Nanobody recognition of a helical face of RelE2

The helical face of toxin RelE2, from Pseudomonadota, poses a problem of mixed chemistry. Leucine and isoleucine side chains lie beside serines and carboxylates, so a binder must cover nonpolar surface while finding partners for the polar groups it screens from water. The nanobody variants below are ranked against this site. All structures and binding effects come from computation rather than experiment.

Target sequence: MTVGIEVIWLPVAIEQLLSIIDHISGDNPVAAVELAQTIRAAADTLTRYPNRYRAGRINGTRELVVKPNYIIVYRVTDRVEILRVRHARRQHL

Starting nanobody, numbered sequentially rather than by an antibody scheme: EVQLLESGGGEVQPGGSLRLSCAASGSPVSSYMMSWYRQAPGKQREWVSTINRYGITLYAESVKGRFTISRDNAKNTLYLQMSSLRAEDTAVYYCARVEKSPSGDLRYVDYWGQGTLVTVKP

Computed backbone of the complex, before any changes:
């Protein structure tokens, strides 16, 4: 009978998503659209599988890796709260 | 010198449609990330939709499929086409210009309009 739980996005997570998409849009607008869709679709899987992904660095959080370079940080209460969307630390050089 | 002037608000029945306009002066809407926010009485202002400089659009989940953000660069005007309106859409709607912080790491609204009231009546 468990269909899914509500996923909500906190304001800072929205701001981070917008910033990521805007940054990519200058170089590759098609990739920006695809990434936005991929991140949103990944967050939507949390309605059905909120505990599937690894424990986060901060107590009480979990992390969903979207492509090698992006991480959704979230918390599970009576709903899924999207706390952050960030670029994974990746160093070249 | 940047001014954002919203219009198009009003009363509408559930399931109805409205188009909000935001006439900008002092700044081209095509050069910035532009957003709509809304604030219902007694609630915090919440993000509704954004269009960036490259035309990529994003929507809050609560309005996706019902609202469409667009702009007319010749008129320097941002639009929000709202359809299938519901009681929960009742709010003051604000046009916003979004800028980077001086460090470039964060985005914030640097100019707000005065708002236009949308009321969805039973």
């Amino acid at each position: 009978m468990t269909v899914g739980i509500e996923v909500i996005w906190l304001p800072v997570a929205i701001e981070q998503l917008l910033s990521i998409i805007d940054h990519i849009s200058g170089d590759n607008p098609v990739a920006a659209v695809e990434l936005a869709q991929t991140i949103r679709a990944a967050a939507d899987t949390l309605t059905r599988y909120p505990n599937r992904y690894r424990a986060g660095r901060i107590n009480g959080t979990r992390e969903l890796v979207v492509k090698p370079n992006y991480i959704i940080v979230y918390r599970v209460t009576d709903r899924v709260e999207i706390l952050r969307v960030r670029h994974a630390r990746r160093q070249h050089l | 010198e940047v001014q954002l002037l919203e219009s198009g608000g009003g009363e509408v029945q559930p399931g109805g449609s409205l188009r909000l306009s935001c006439a900008a002066s002092g700044s081209p809407v095509s050069s910035y990330m532009m957003s709509w926010y809304r604030q219902a009485p007694g609630k915090q202002r919440e993000w509704v939709s954004t269009i960036n400089r490259y035309g990529i659009t994003l929507y809050a989940e609560s309005v996706k499929g019902r609202f469409t953000i667009s702009r007319d660069n010749a008129k320097n005007t941002l639009y929000l086409q709202m359809s299938s309106l519901r009681a929960e859409d009742t709010a003051v709607y604000y046009c916003a210009r979004v800028e980077k912080s001086p460090s470039g790491d964060l985005r914030y609204v640097d100019y707000w309009g005065q708002g236009t009231l949308v009321t969805v009546k039973p």

At the start, binder M33, W47 and T50 gather around target L18, while binder R53 and R107 form salt bridges with target D22. The rest of CDR2 reaches target I21, S25, G26, V33 and R40. Each candidate is made from the running best, initially this design, and compared with it.

The first candidate carries L106->R in CDR3, where the leucine has no lasting contact with the target. The mutation is predicted to improve binding and is carried forward. Arginine forms a salt bridge with target E15, and nearby the backbones of binder G104 and R107 gain hydrogen bonds to target S19 and E15, respectively. The new charge pair probably helps settle the loop against the helix.

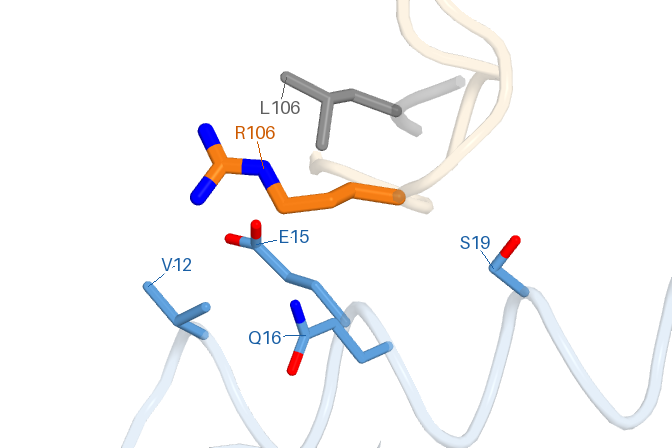
Binder L106->R near target V12, E15, Q16 and S19, with the old side chain gray, the new one orange and target residues blue. The close-ups each come from a single predicted structure, whose polar contacts are dashed; the text follows the consensus of the predictions, so the two can differ.

Next door, R107->L replaces an arginine that bonds to the target E15 backbone, lies against L18, hydrogen-bonds to S19 and pairs with D22. The candidate ranks about the same, and the running best stands. Leucine touches target E15, L18 and S19, while binder K100 takes up a salt bridge with D22, which may offset the lost polar contacts.

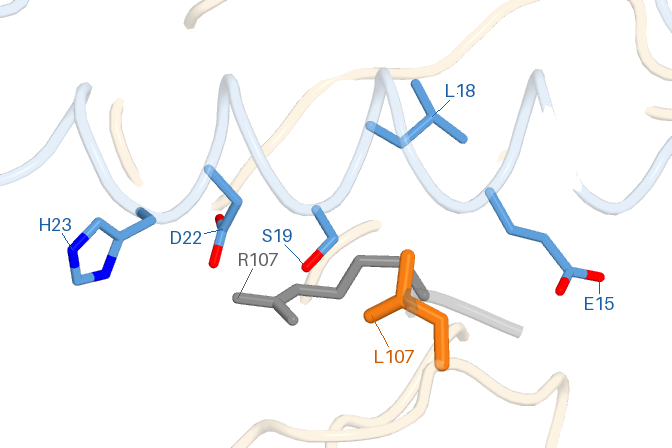
Binder R107->L beside target E15, L18, S19 and D22.

Y54->H/G104->T/R107->H alters that same arginine, the CDR2 tyrosine resting on target S25 and G26, and the CDR3 glycine bonded to target S19. The modelled interface deteriorates. Binder H54 keeps the tyrosine's contacts, but T104 loses its hold and H107 reaches only target S19. A looser CDR3 is a plausible cause, though no single mutation can be blamed.

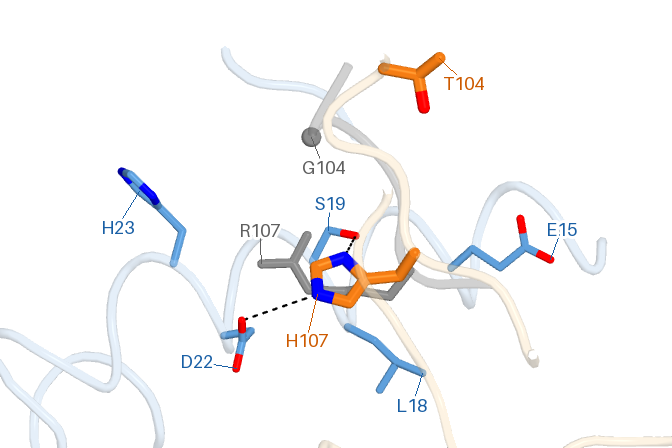
Binder G104->T and R107->H near target E15, L18, S19 and D22.

Y54->G removes the binder side chain that covers target S25 and G26. By the model, this candidate is far less likely to bind. No reliable arrangement of the complex emerges, so there are no contacts to interpret. Glycine may leave CDR2 too flexible to hold its shape.

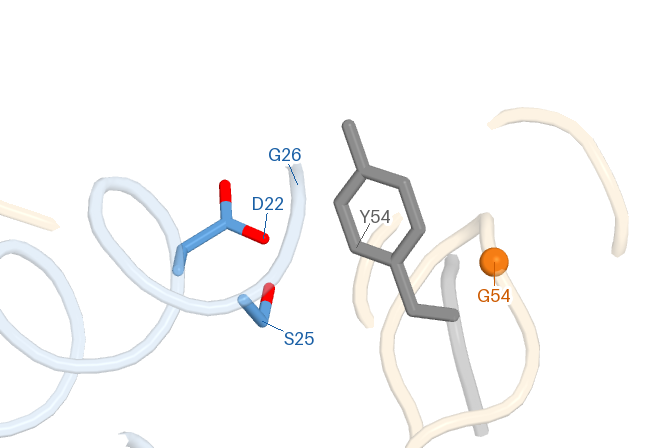
Binder Y54->G with target D22, S25 and G26.

In CDR1, M33->I replaces a methionine lying against target L18 and D22. It is predicted to impair binding severely. Isoleucine touches only D22, and hydrogen bonds from binder N52 to target D22 and from binder G104 to target S19 disappear. A side chain branched close to the backbone may fit poorly here and disturb its neighbours.

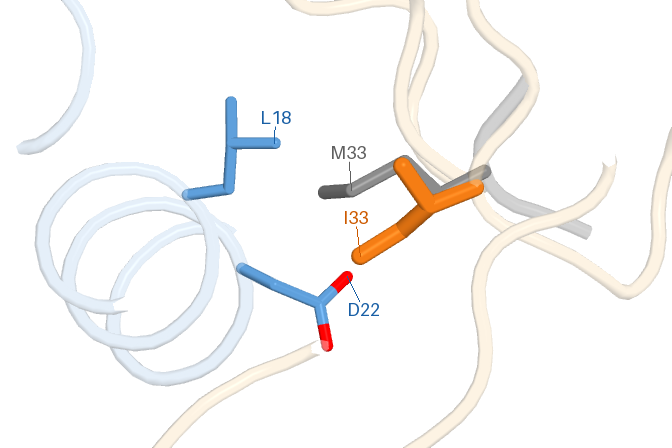
Binder M33->I next to target L18 and D22.

Y108->K changes a CDR3 tyrosine that only grazes target E15. This candidate ranks better and becomes the running best. Lysine lies against E15, although binder R107 gives up a hydrogen bond to target S19. No new salt bridge appears, but more positive charge near the glutamate is probably favorable.

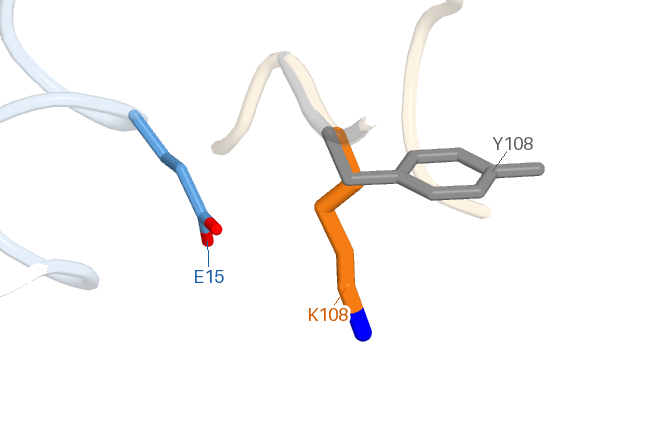
Binder Y108->K alongside target E15.

Y54->R/V98->F/R107->Y replaces the tyrosine on target S25 and G26, a CDR3 valine with no stable contact, and the arginine spanning target E15, L18, S19 and D22. The combination is predicted to be harmful. Binder R54 keeps the tyrosine's partners and F98 reaches target L18. Binder Y107 hydrogen-bonds to target S19 and D22, but lacks the salt bridge and the backbone bond to E15. A shift in CDR3 may outweigh the added packing.

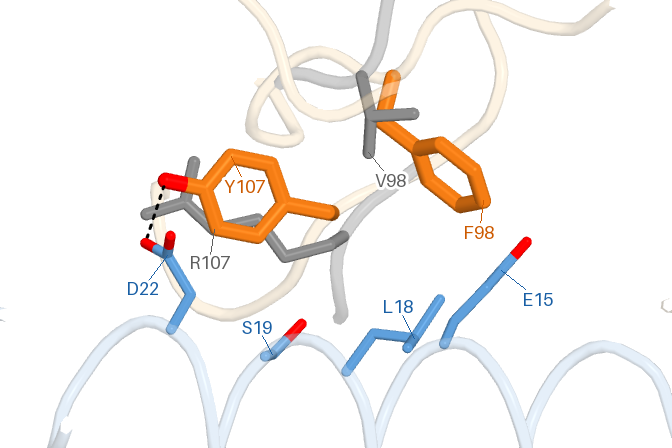
Binder V98->F and R107->Y near target E15, L18, S19 and D22.

M33->S/V98->R/R107->L changes the same uninvolved valine and helix-spanning arginine, along with the methionine on target L18 and D22. The modelled interface improves, and all three mutations enter the running best. Binder S33 only brushes D22, R98 lies against L18, and L107 covers target L18 and S19 while retaining the backbone bond to E15. Binder L58 and P102 also gain packing. The small serine may make room for the arginine to take over at target L18, though the contributions cannot be separated.

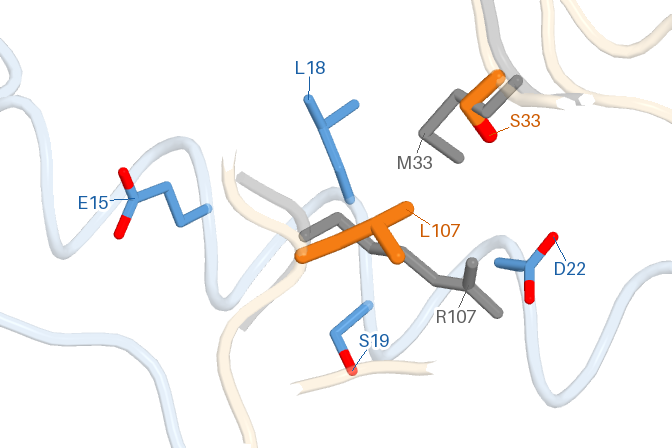
Binder M33->S and R107->L with target E15, L18, S19 and D22.

L107->Y puts a ring in place of the leucine that covers target L18 and S19 and bonds to the E15 backbone. The candidate ranks far worse. Tyrosine touches S19 and hydrogen-bonds to target D22, but leaves E15 and L18, while binder P102 and D105 also lose contacts. The ring seems to pull CDR3 out of register, at a cost its new hydrogen bond does not repay.

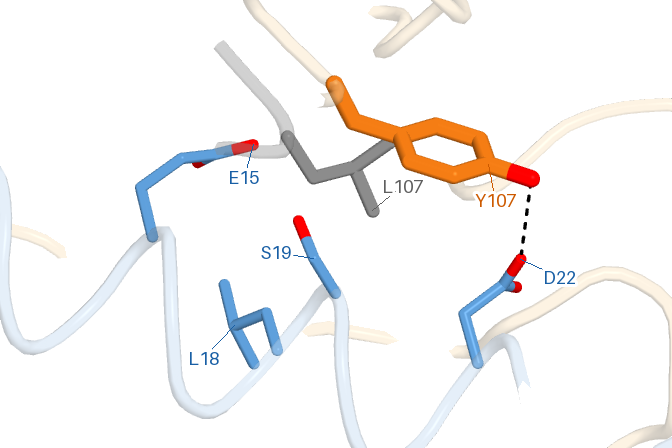
Binder L107->Y beside target E15, L18, S19 and D22.

R53->H replaces the CDR2 arginine paired with target D22. The modelled interface deteriorates sharply. Histidine makes no persistent contact, and binder L58 and P102 lose some packing. Being shorter and mostly uncharged, it probably cannot satisfy the carboxylate, which has no other salt bridge to the binder in the running best.

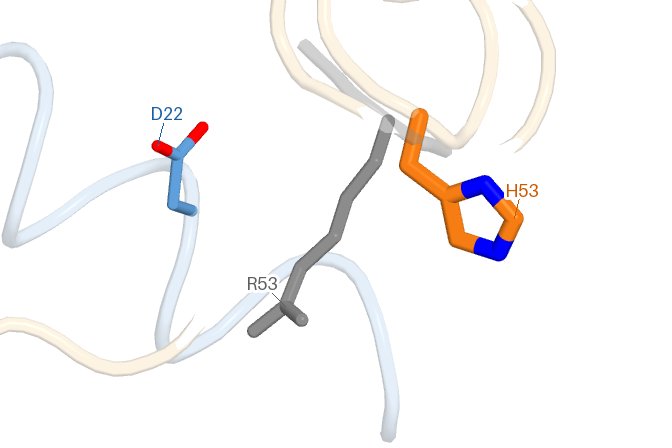
Binder R53->H and target D22.

In CDR3, D105->S shortens an aspartate that touches and hydrogen-bonds to target Q16. The mutation is predicted to be harmless but brings no advantage and is not kept. Serine preserves the hydrogen bond, suggesting that this contact needs no negative charge.

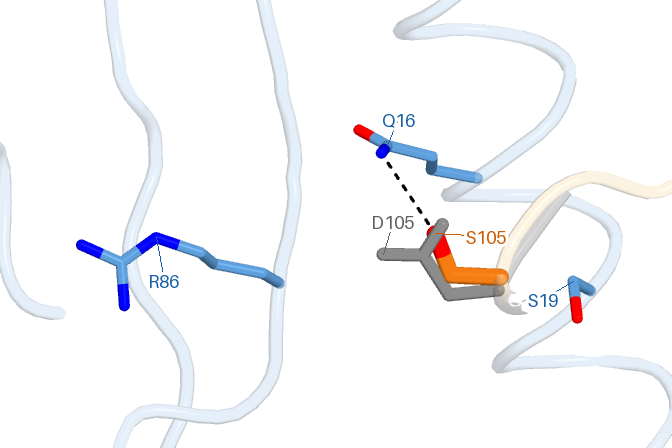
Binder D105->S near target Q16, S19 and R86.

Y54->S trades the ring over target S25 and G26 for a small polar side chain. The ranking hardly moves, and tyrosine stays. Serine hydrogen-bonds to S25, and binder I56 gains contact with target I21, which together may make up for the missing ring.

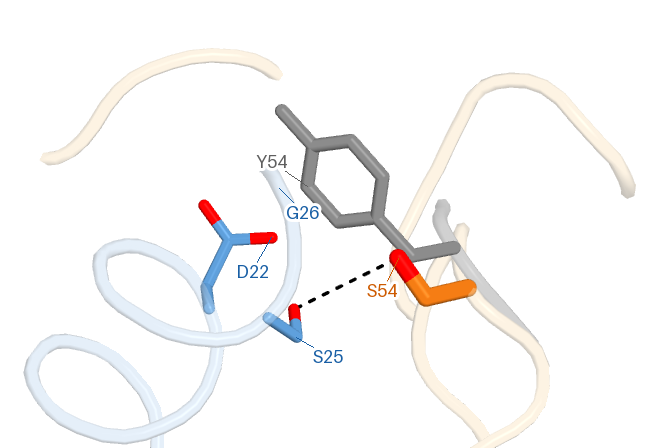
Binder Y54->S beside target D22, S25 and G26.

D105->R reverses the charge of the binder residue bonded to target Q16. By the model, the candidate is about as likely to bind as the running best, which is retained. Arginine merely skims target E15, Q16 and S19, so the hydrogen bond it gives up appears to contribute little.

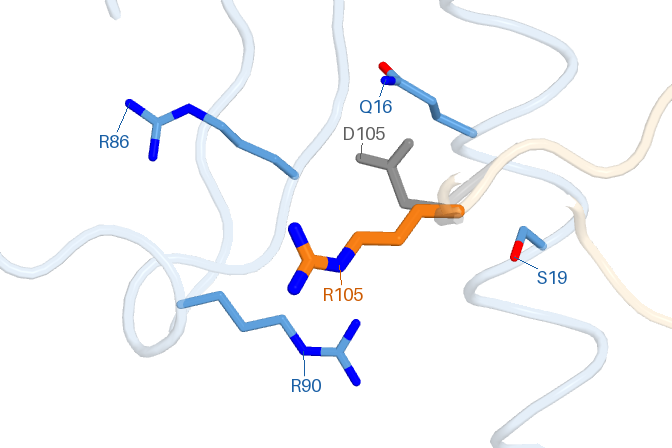
Binder D105->R with target Q16, S19, R86 and R90.

Y54->R, now on its own, replaces the tyrosine on target S25 and G26. Predicted binding is essentially unchanged, and the mutation is not adopted. Arginine still lies against S25, which suggests that quite different side chains can serve at this spot.

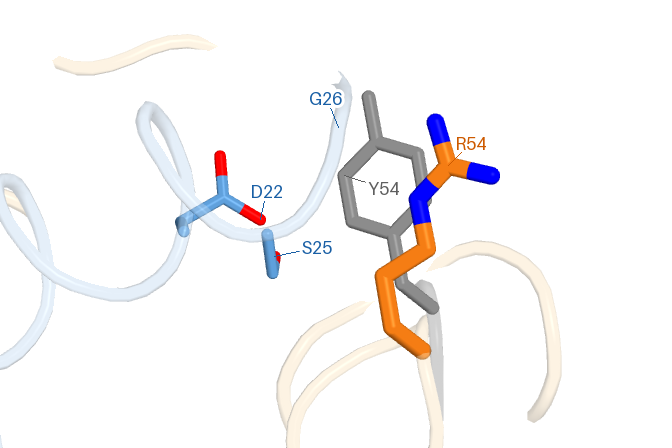
Binder Y54->R next to target D22, S25 and G26.

D105->S/R106->L/L107->K rewrites a stretch of CDR3 in which aspartate bonds to target Q16, arginine touches target V12 and pairs with E15, and leucine holds target E15, L18 and S19. The set is predicted to be very harmful. Binder S105 scarcely reaches the target, L106 touches target E15 and Q16 without a charge pair, and K107 forms a salt bridge with target D22. Losing both the salt bridge and the backbone bond at E15 probably costs more than the new pair supplies.

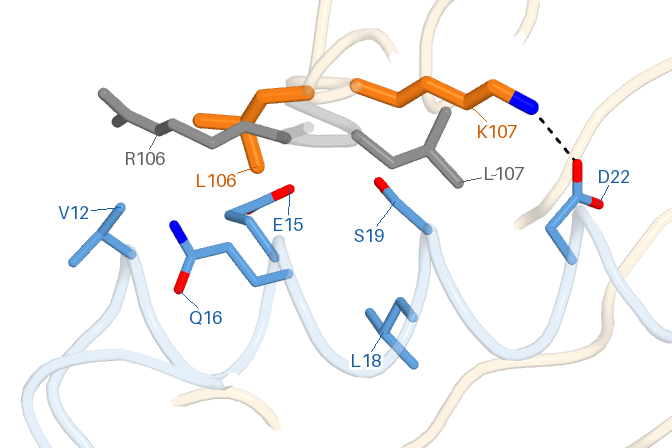
Binder R106->L and L107->K along target V12, E15, Q16, L18, S19 and D22.

L58->M changes a CDR2 leucine nestled among target L17, L18, I21 and A36. The candidate ranks level with the running best, so leucine remains. Methionine keeps all of these contacts except L17, and its similar size and nonpolar character seem adequate for the patch.

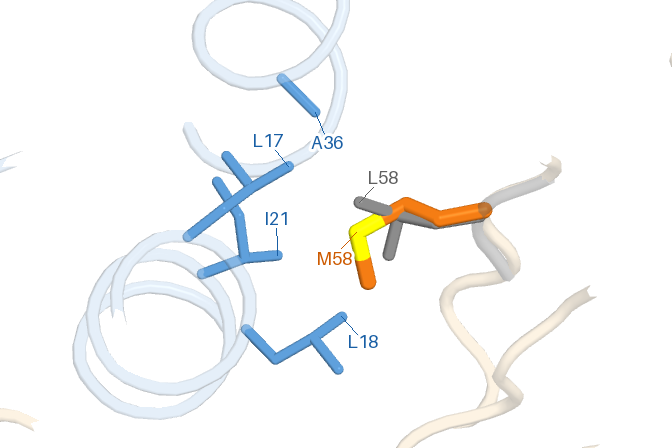
Binder L58->M among target L17, L18, I21 and A36.

S33->I/R98->Y/L107->F replaces the serine just short of target D22, the arginine on target L18, and the leucine holding target E15, L18 and S19. This candidate is less likely to bind, by the model. Binder I33 touches D22 and Y98 keeps L18, but F107 moves toward S19 and D22 and loses the backbone bond to E15. The resemblance to tyrosine at binder position 107 suggests the same displacement, although the other mutations may contribute.

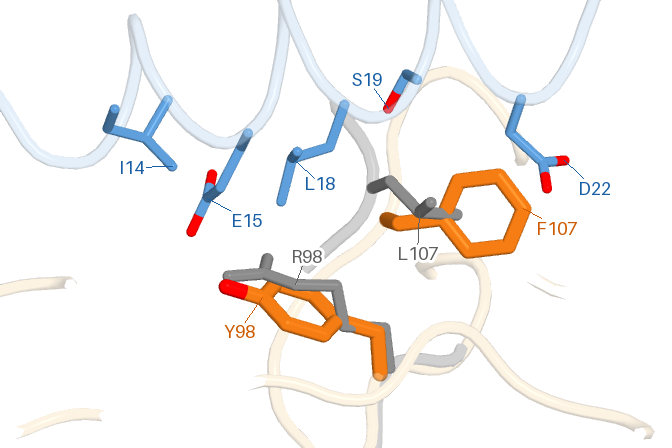
Binder R98->Y and L107->F near target I14, E15, L18, S19 and D22.

N52->Y enlarges the CDR2 asparagine that hydrogen-bonds to target S25. It is predicted to impair binding greatly. Tyrosine bonds to the backbone of target L18 and lies against I21 and D22, but binder R53 loses its salt bridge and binder I56 and L58 lose packing. The ring probably crowds the space that R53 needs to reach target D22.

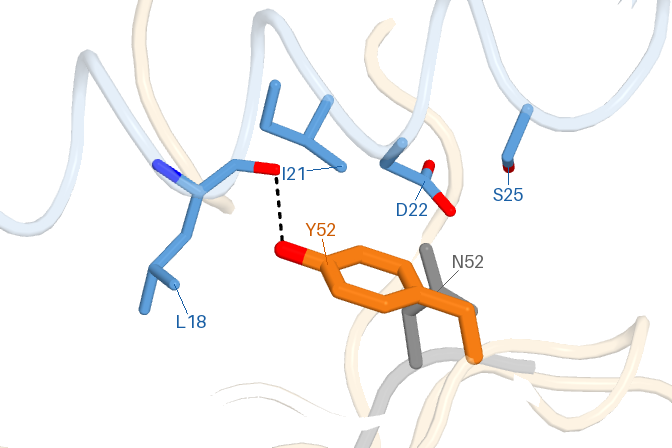
Binder N52->Y beside target L18, I21, D22 and S25.

The best design overall carries M33->S/V98->R/L106->R/R107->L/Y108->K. It ranks far better than the start, and its interface is predicted with confidence.

Final sequence: EVQLLESGGGEVQPGGSLRLSCAASGSPVSSYSMSWYRQAPGKQREWVSTINRYGITLYAESVKGRFTISRDNAKNTLYLQMSSLRAEDTAVYYCARREKSPSGDRLKVDYWGQGTLVTVKP

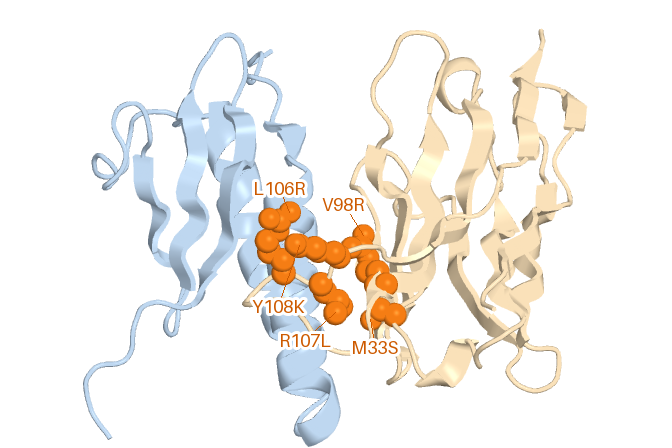
The final complex, with the target pale blue, the binder pale orange and side chains that differ from the start as orange spheres.

The predictions favor a binder that covers the nonpolar patch around target L18 and places positive charge at the carboxylates on either side. Binder R53 pairs with target D22, and binder R106 pairs with target E15, with K108 alongside. Between them, leucine at binder position 107 covers target L18 while its backbone bonds to E15. Arginine does about as well there in an earlier background. Binder position 58 suits a nonpolar chain such as leucine or methionine, and position 52 favors the compact, polar asparagine. Binder S33 and R98 are supported only as a set with L107. Binder position 105 is permissive, and position 54 accepts tyrosine, serine or arginine.

The predictions disfavor glycine at binder position 54, isoleucine at 33, a bulky ring at 52 or 107, and the loss of arginine at 53 or 106. On this face, a new hydrogen bond or salt bridge is not expected to help if it dislodges CDR3 from target E15 or separates binder R53 from target D22.